Interviewer: A leucine on a strand of the target, a DUF721 domain-containing protein from Comamonadaceae, meets a cluster of oily side chains from our 84-residue minibinder.

The target is: MNAHTSRQHLPLSLQEAAQASPVLAHLSELSRESQARLLAIRPILPAVLHPAVLAGPIEGRNWCLIVKNNAAAAKIRQLLPAFETRLRSQGLPVDSIRIKVQSPAN

The starting binder is: QFFFNLEFLENAPDDDDDEFDEEIARELRAAARRYYRRLPPDDPDYPERILALFELLARIALMFSGGSASAARRFLRDVLREFQ

This is the structural model for those sequences.
């Protein structure tokens, strides 16, 4: 005789829990916005460069791409106008894209 | 939806970049602790929820440390220590 619905507790989603912490909510929102822009440009980013790029901070309408090394950065710099056009077409416009190179080897 | 940042950390070499703000790290650890303490221990999705939490934390740590794998790994280790 199992007439009971035993659904007594709905776990908070990570999104809901993040909103209970102002720091986590803010950083999570910024990180989500940055990741969405990286995903939007991935189709026009050469596949060989995919492991060389991480989504960096977003500051207003200025977006940062973190890039593995200077060689990858030089290639990505040539693609920035195409990235900006793509982002505009996807409803994710930016005023600029800044490239930060990860700490180079000494 | 993907564990992209955790996968990056699994494969990235160590570095010397130590830019992740300690006050932010402390606040994120406290928030992570509050989240995991509210998860039902018998939830069948518990492993996926913990993995999603760590993916979010990895993304934030990498993003705000300038992509430092060493800083992000240290931060995640500290979070994991608070789960135990």

Where does that leucine fit in?

Designer: It is target L54, touching binder F4, F8 and L62. The binder's second and third helices also cover a helical patch including target L14, L24 and L27. All structures and binding effects here come from computed predictions, not measurements. Every substitution is in the binder, and each round is compared with the working design, the best so far.

Interviewer: Would I24V+R49E+L56P make the binder better?

Designer: Probably not; it looks far worse, with no reliable binding pose. Binder L56 lies against target L14 and S28, while the other two positions only graze the target. Proline could disrupt the third helix, though its effect isn't isolated.

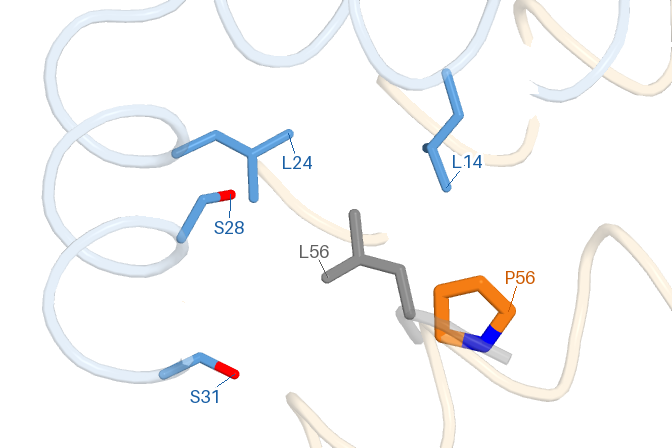
L56P near target L14, L24, S28 and S31, with the old side chain gray, the new one orange and target residues blue. Dashes in these pictures mark polar contacts in a single prediction; the text counts only contacts that most of the models share.

Interviewer: If you tried Y35H+D43E+I60T, what would you anticipate?

Designer: A large predicted decline, with no convincing placement. Binder Y35 covers target L14 and A17, and binder I60 meets target L27. More polar replacements may suit these oily surfaces poorly.

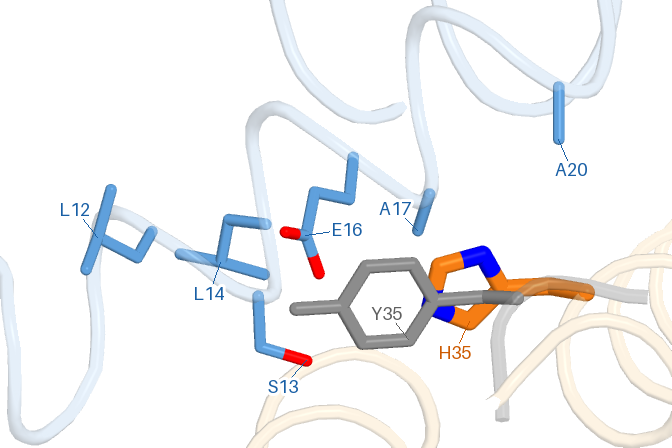
Y35H near target L12, L14 and A17.

Interviewer: Is the A31Q+Y35E+P40R+F64P variant going to bind worse?

Designer: Yes, much worse in the prediction, and its position is uncertain. The original residues contact target L24, L14, P11 and L27, among others. Polar or charged groups there, plus a proline in a helix, offer several possible causes.

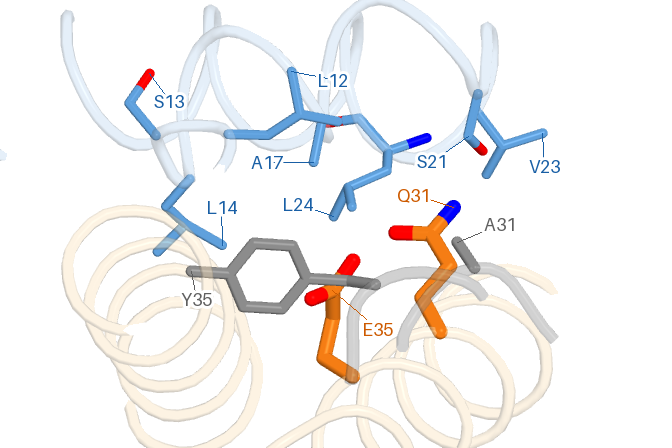
Y35E and A31Q, overlaid on the earlier pose, near target L14, A17 and L24.

Interviewer: In which direction does F3P+Y35I push binding?

Designer: Upward, by prediction, so this becomes the working design. Binder position 3 has no lasting contact either way. Position 35 stays hydrophobic but leaves target L14 and A17 to brush L24. The pose shifts: binder A52 reaches target P11, while binder F4 and F8 lose target L54, and binder L56 loses target L14. These contacts don't readily explain the gain.

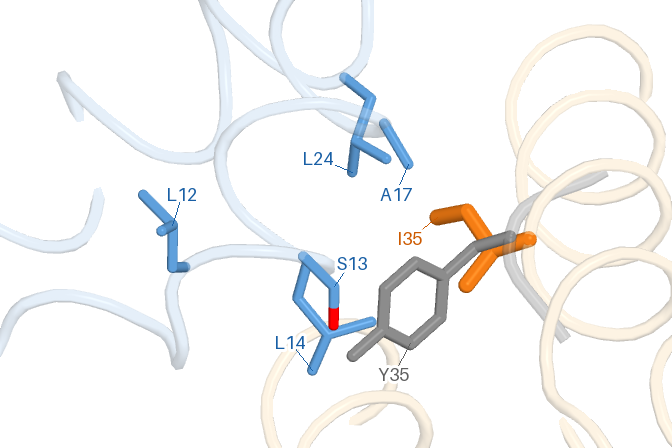
Y35I near target L14, A17 and L24.

Interviewer: Would N5D+L51G+I60A+G66D make the binder better?

Designer: Probably, yes, and all are carried forward. Binder G66 only grazes the target, whereas D66 forms a salt bridge with target R98 and a backbone hydrogen bond to K100. An acid plausibly suits that basic patch. Binder A60 still meets target L27, and positions 5 and 51 make no steady contact. The pose shifts too, settling binder F8 against target A52, L54 and I66 while binder L56 and M63 shed some contacts, so the credit can't be divided.

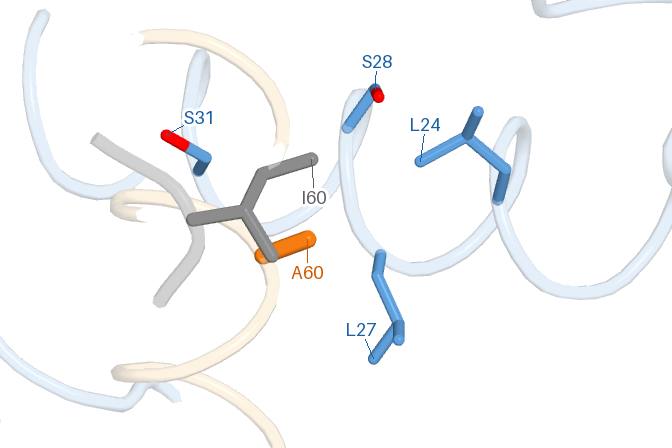
I60A near target L24, L27, S28 and S31.

Interviewer: If you tried Q1P+F2P+E55D, what would you expect?

Designer: A predicted improvement, giving a new working design. None of the new residues holds a contact, and binder position 2 gives up target L38 and R42. Binder P40 regains target P11, while binder R59 loosens from target Q35. The contacts leave the reason unclear.

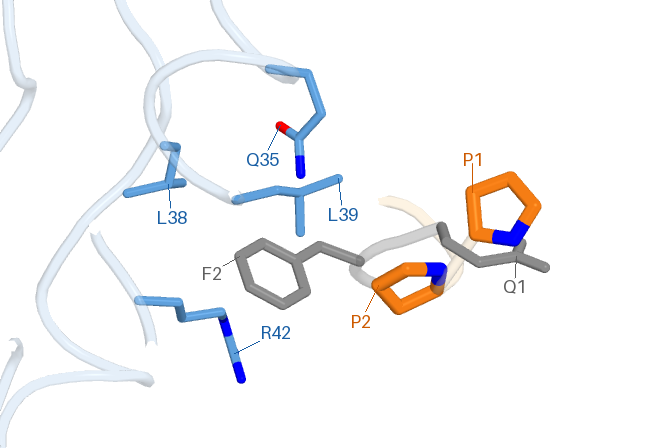
F2P and Q1P near target Q35, L38 and R42.

Interviewer: Is the F20Y+F64M variant going to bind worse?

Designer: No, about equally in the prediction, so the working design stays. Binder position 20 remains off the interface. Binder M64 only skims target L27, where the phenylalanine sits snugly, but binder M63 moves onto that leucine, perhaps compensating. Binder L53 loses target L14, and binder D66 loses a salt bridge that the working design now makes with target K100.

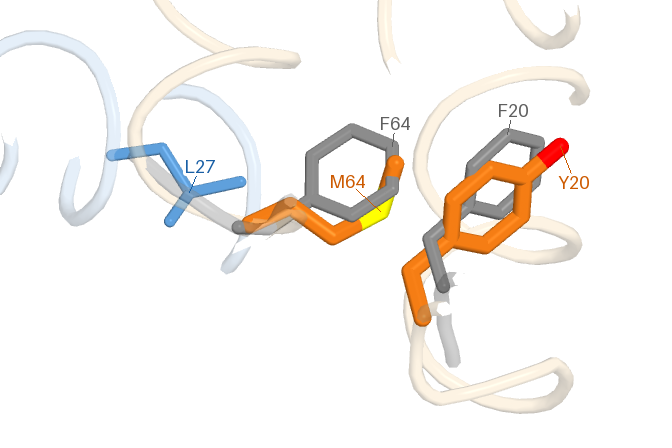
F64M and F20Y, with target L27.

Interviewer: In which direction does E27R+A52M+L56A+R59K push binding?

Designer: Sharply downward, by prediction, leaving no dependable pose. Binder L56 spans target L14 and L24, and alanine could leave a gap. Reversing the charge beside target V23 with E27R, or adding bulk near target L14 with A52M, might also contribute.

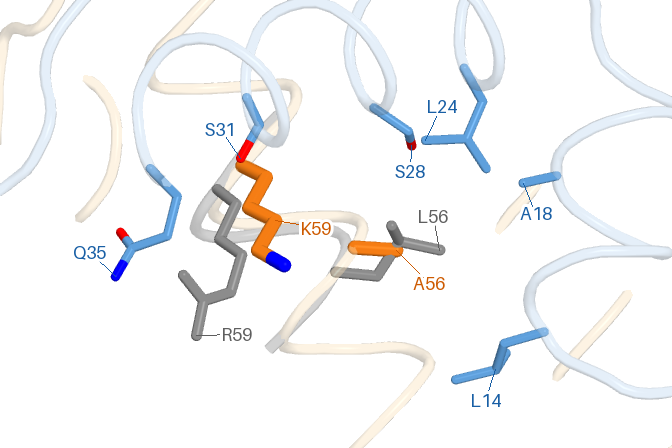
L56A and R59K, overlaid on the earlier pose, near target L14, L24, S31 and Q35.

Interviewer: Would Y46F+A58G+L62I make the binder better?

Designer: Probably not; it looks far worse and can't be placed with confidence. Of these third-helix positions, only L62 has a steady contact, with target I66. Glycine and isoleucine favor helices less than alanine and leucine, so the binder's own structure may suffer.

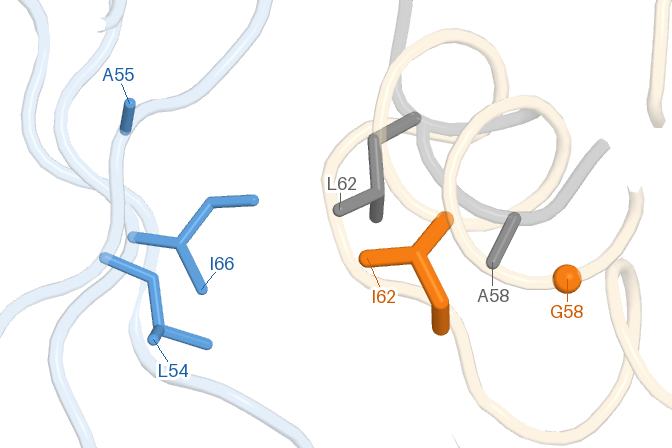
L62I and A58G near target L54, A55 and I66.

Interviewer: If you tried I24T+A58G+L62I, what would you anticipate?

Designer: A large predicted decline. Binder position 24 still grazes target V23 and L27, and binder I62 adds target L54 and G56 to its contact with I66. However, binder P40 loses target P11, and binder D66 loses its salt bridge to target K100. Appearing in both declines makes A58G+L62I suspect, although the pair is never tested alone.

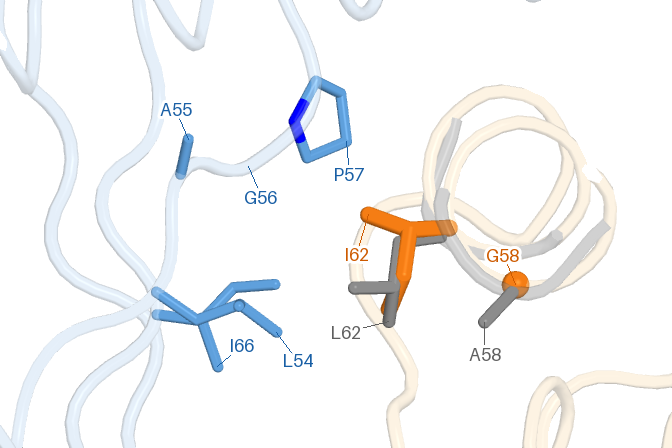
L62I and A58G near target L54, G56 and I66.

Interviewer: Is the F8M+I35M+D43F+A69Y variant going to bind worse?

Designer: Yes, far worse by prediction, with no trustworthy pose. In the working design, binder F8 nestles among target A52, L54, I66, K68 and Q102, binder I35 rests on target L14 and A17, and binder A69 sits against target Q102. Methionine may not replace the flat ring, and tyrosine may crowd that glutamine.

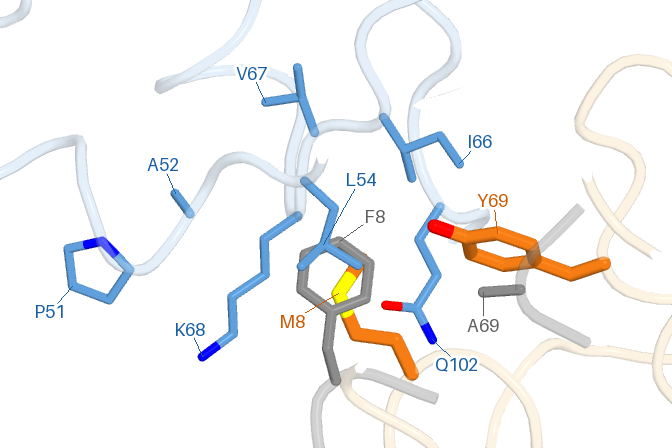
F8M and A69Y near target A52, L54, I66, K68 and Q102.

Interviewer: In which direction does R34S+R38I+D66Y push binding?

Designer: Steeply downward in the model, which finds no clear pose. Binder D66 pairs with target R98 and K100, and neutral tyrosine can't form those salt bridges. R38I also shortens a side chain lying against target L12.

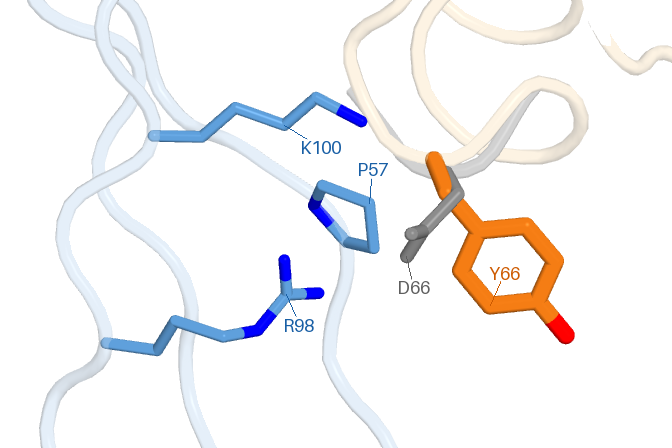
D66Y, overlaid on the earlier pose, near target P57, R98 and K100.

Interviewer: Would F8L+R49E+D66G make the binder better?

Designer: Probably not; it looks much worse, with an unresolved placement. It removes both the ring beside target L54 and the acid facing target R98 and K100. Earlier designs dock with glycine at binder position 66, so that reversion alone may not explain this.

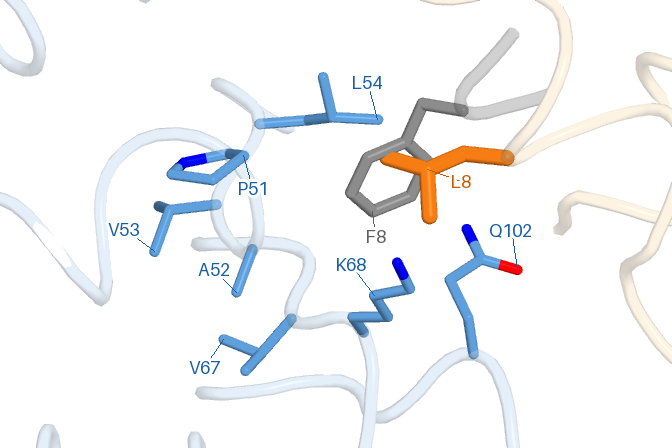
F8L near target A52, L54, K68 and Q102.

Interviewer: If you tried F8Q+D45E+D66E, what would you expect?

Designer: A large predicted decline, without a credible pose. Glutamine puts a polar group on the largely oily surface around target L54. Glutamate keeps the charge facing target R98 and K100 but reaches farther. Since the binder's ring goes too, we can't tell whether that length matters.

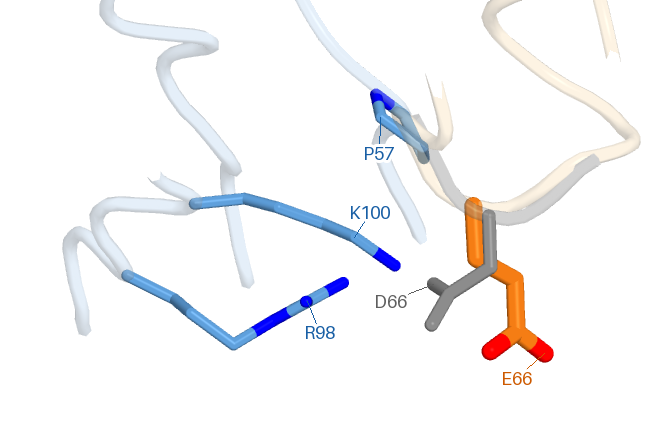
D66E, overlaid on the earlier pose, near target P57, R98 and K100.

Interviewer: Is the D5Y+A31H+L53I+G67T variant going to bind worse?

Designer: Yes, far worse by prediction, with no settled pose. Histidine adds bulk near target S21 and L24, and L53I reshapes a contact with target L14. Binder G67 hydrogen-bonds through its backbone to target Q102, and threonine might not allow the same loop shape.

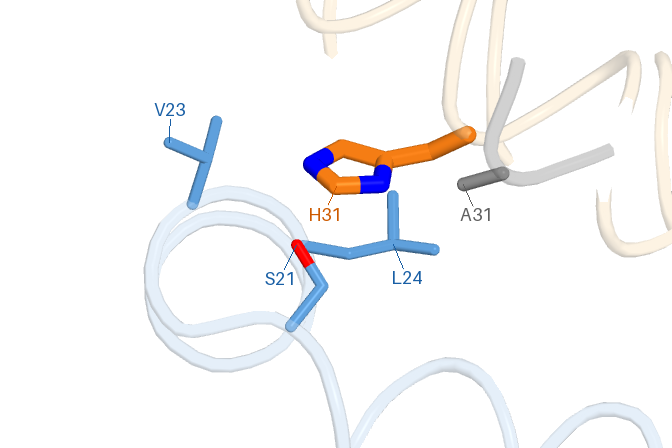
A31H near target S21, V23 and L24.

Interviewer: In which direction does M63L+D66N+A69P push binding?

Designer: Strongly downward, by prediction, with no reliable placement. Binder M63 reaches between target L30, S31, G56 and P57, where branched leucine may fit poorly. Asparagine removes the charge facing target R98 and K100, and proline could disturb binder position 69's backbone hydrogen bond to target Q102.

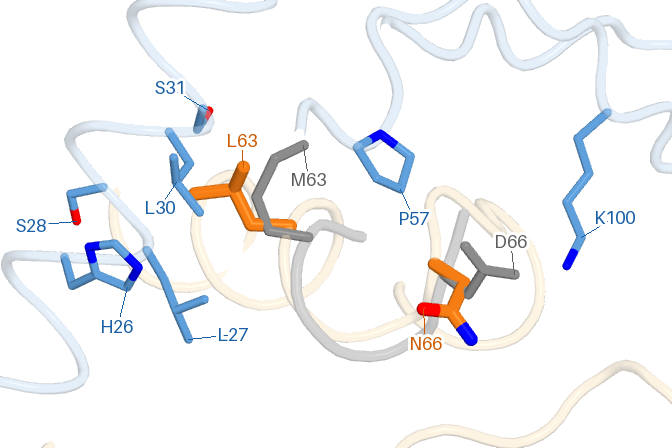
M63L and D66N, overlaid on the earlier pose, near target L30, S31, P57 and K100.

Interviewer: Which design comes out best overall?

Designer: The one from round six, carrying Q1P+F2P+F3P+N5D+Y35I+L51G+E55D+I60A+G66D. It is predicted to bind far better than the start, with a confidently modelled interface.

Its sequence is: PPPFDLEFLENAPDDDDDEFDEEIARELRAAARRIYRRLPPDDPDYPERIGALFDLLARAALMFSDGSASAARRFLRDVLREFQ

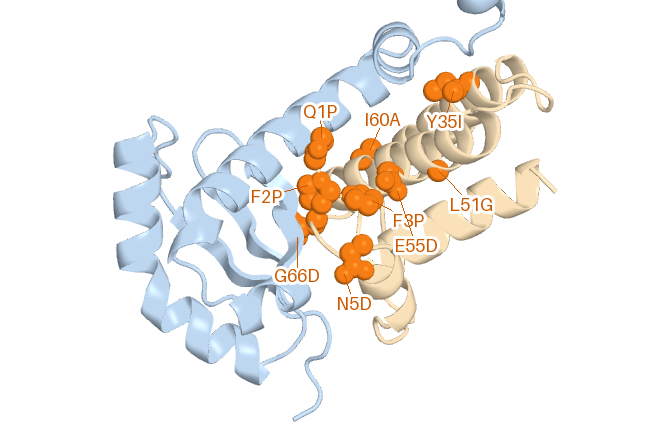
The final complex, with the target pale blue, the binder pale orange and side chains that differ from the start as orange spheres.

Interviewer: So what does this target want from a binder?

Designer: The predictions favor hydrophobic side chains at binder positions 28, 35, 53, 56, 60 and 64, covering target L14, A17, V23, L24 and L27, with alanine sufficient at 60. Binder M63 links the target's helix and strand, while binder F8 and L62 cover the strand surface around target L54 and I66. Binder D66 complements target R98 and K100, and small binder residues at 67 and 69 make backbone hydrogen bonds to target Q102.

Because substitutions always come in groups, the cautions are inferences. The predictions favor keeping the ring at binder position 8 and the aspartate at 66, and avoiding bulk at 31 or 69, polar groups on the oily patch, A58G+L62I, and prolines within the third helix.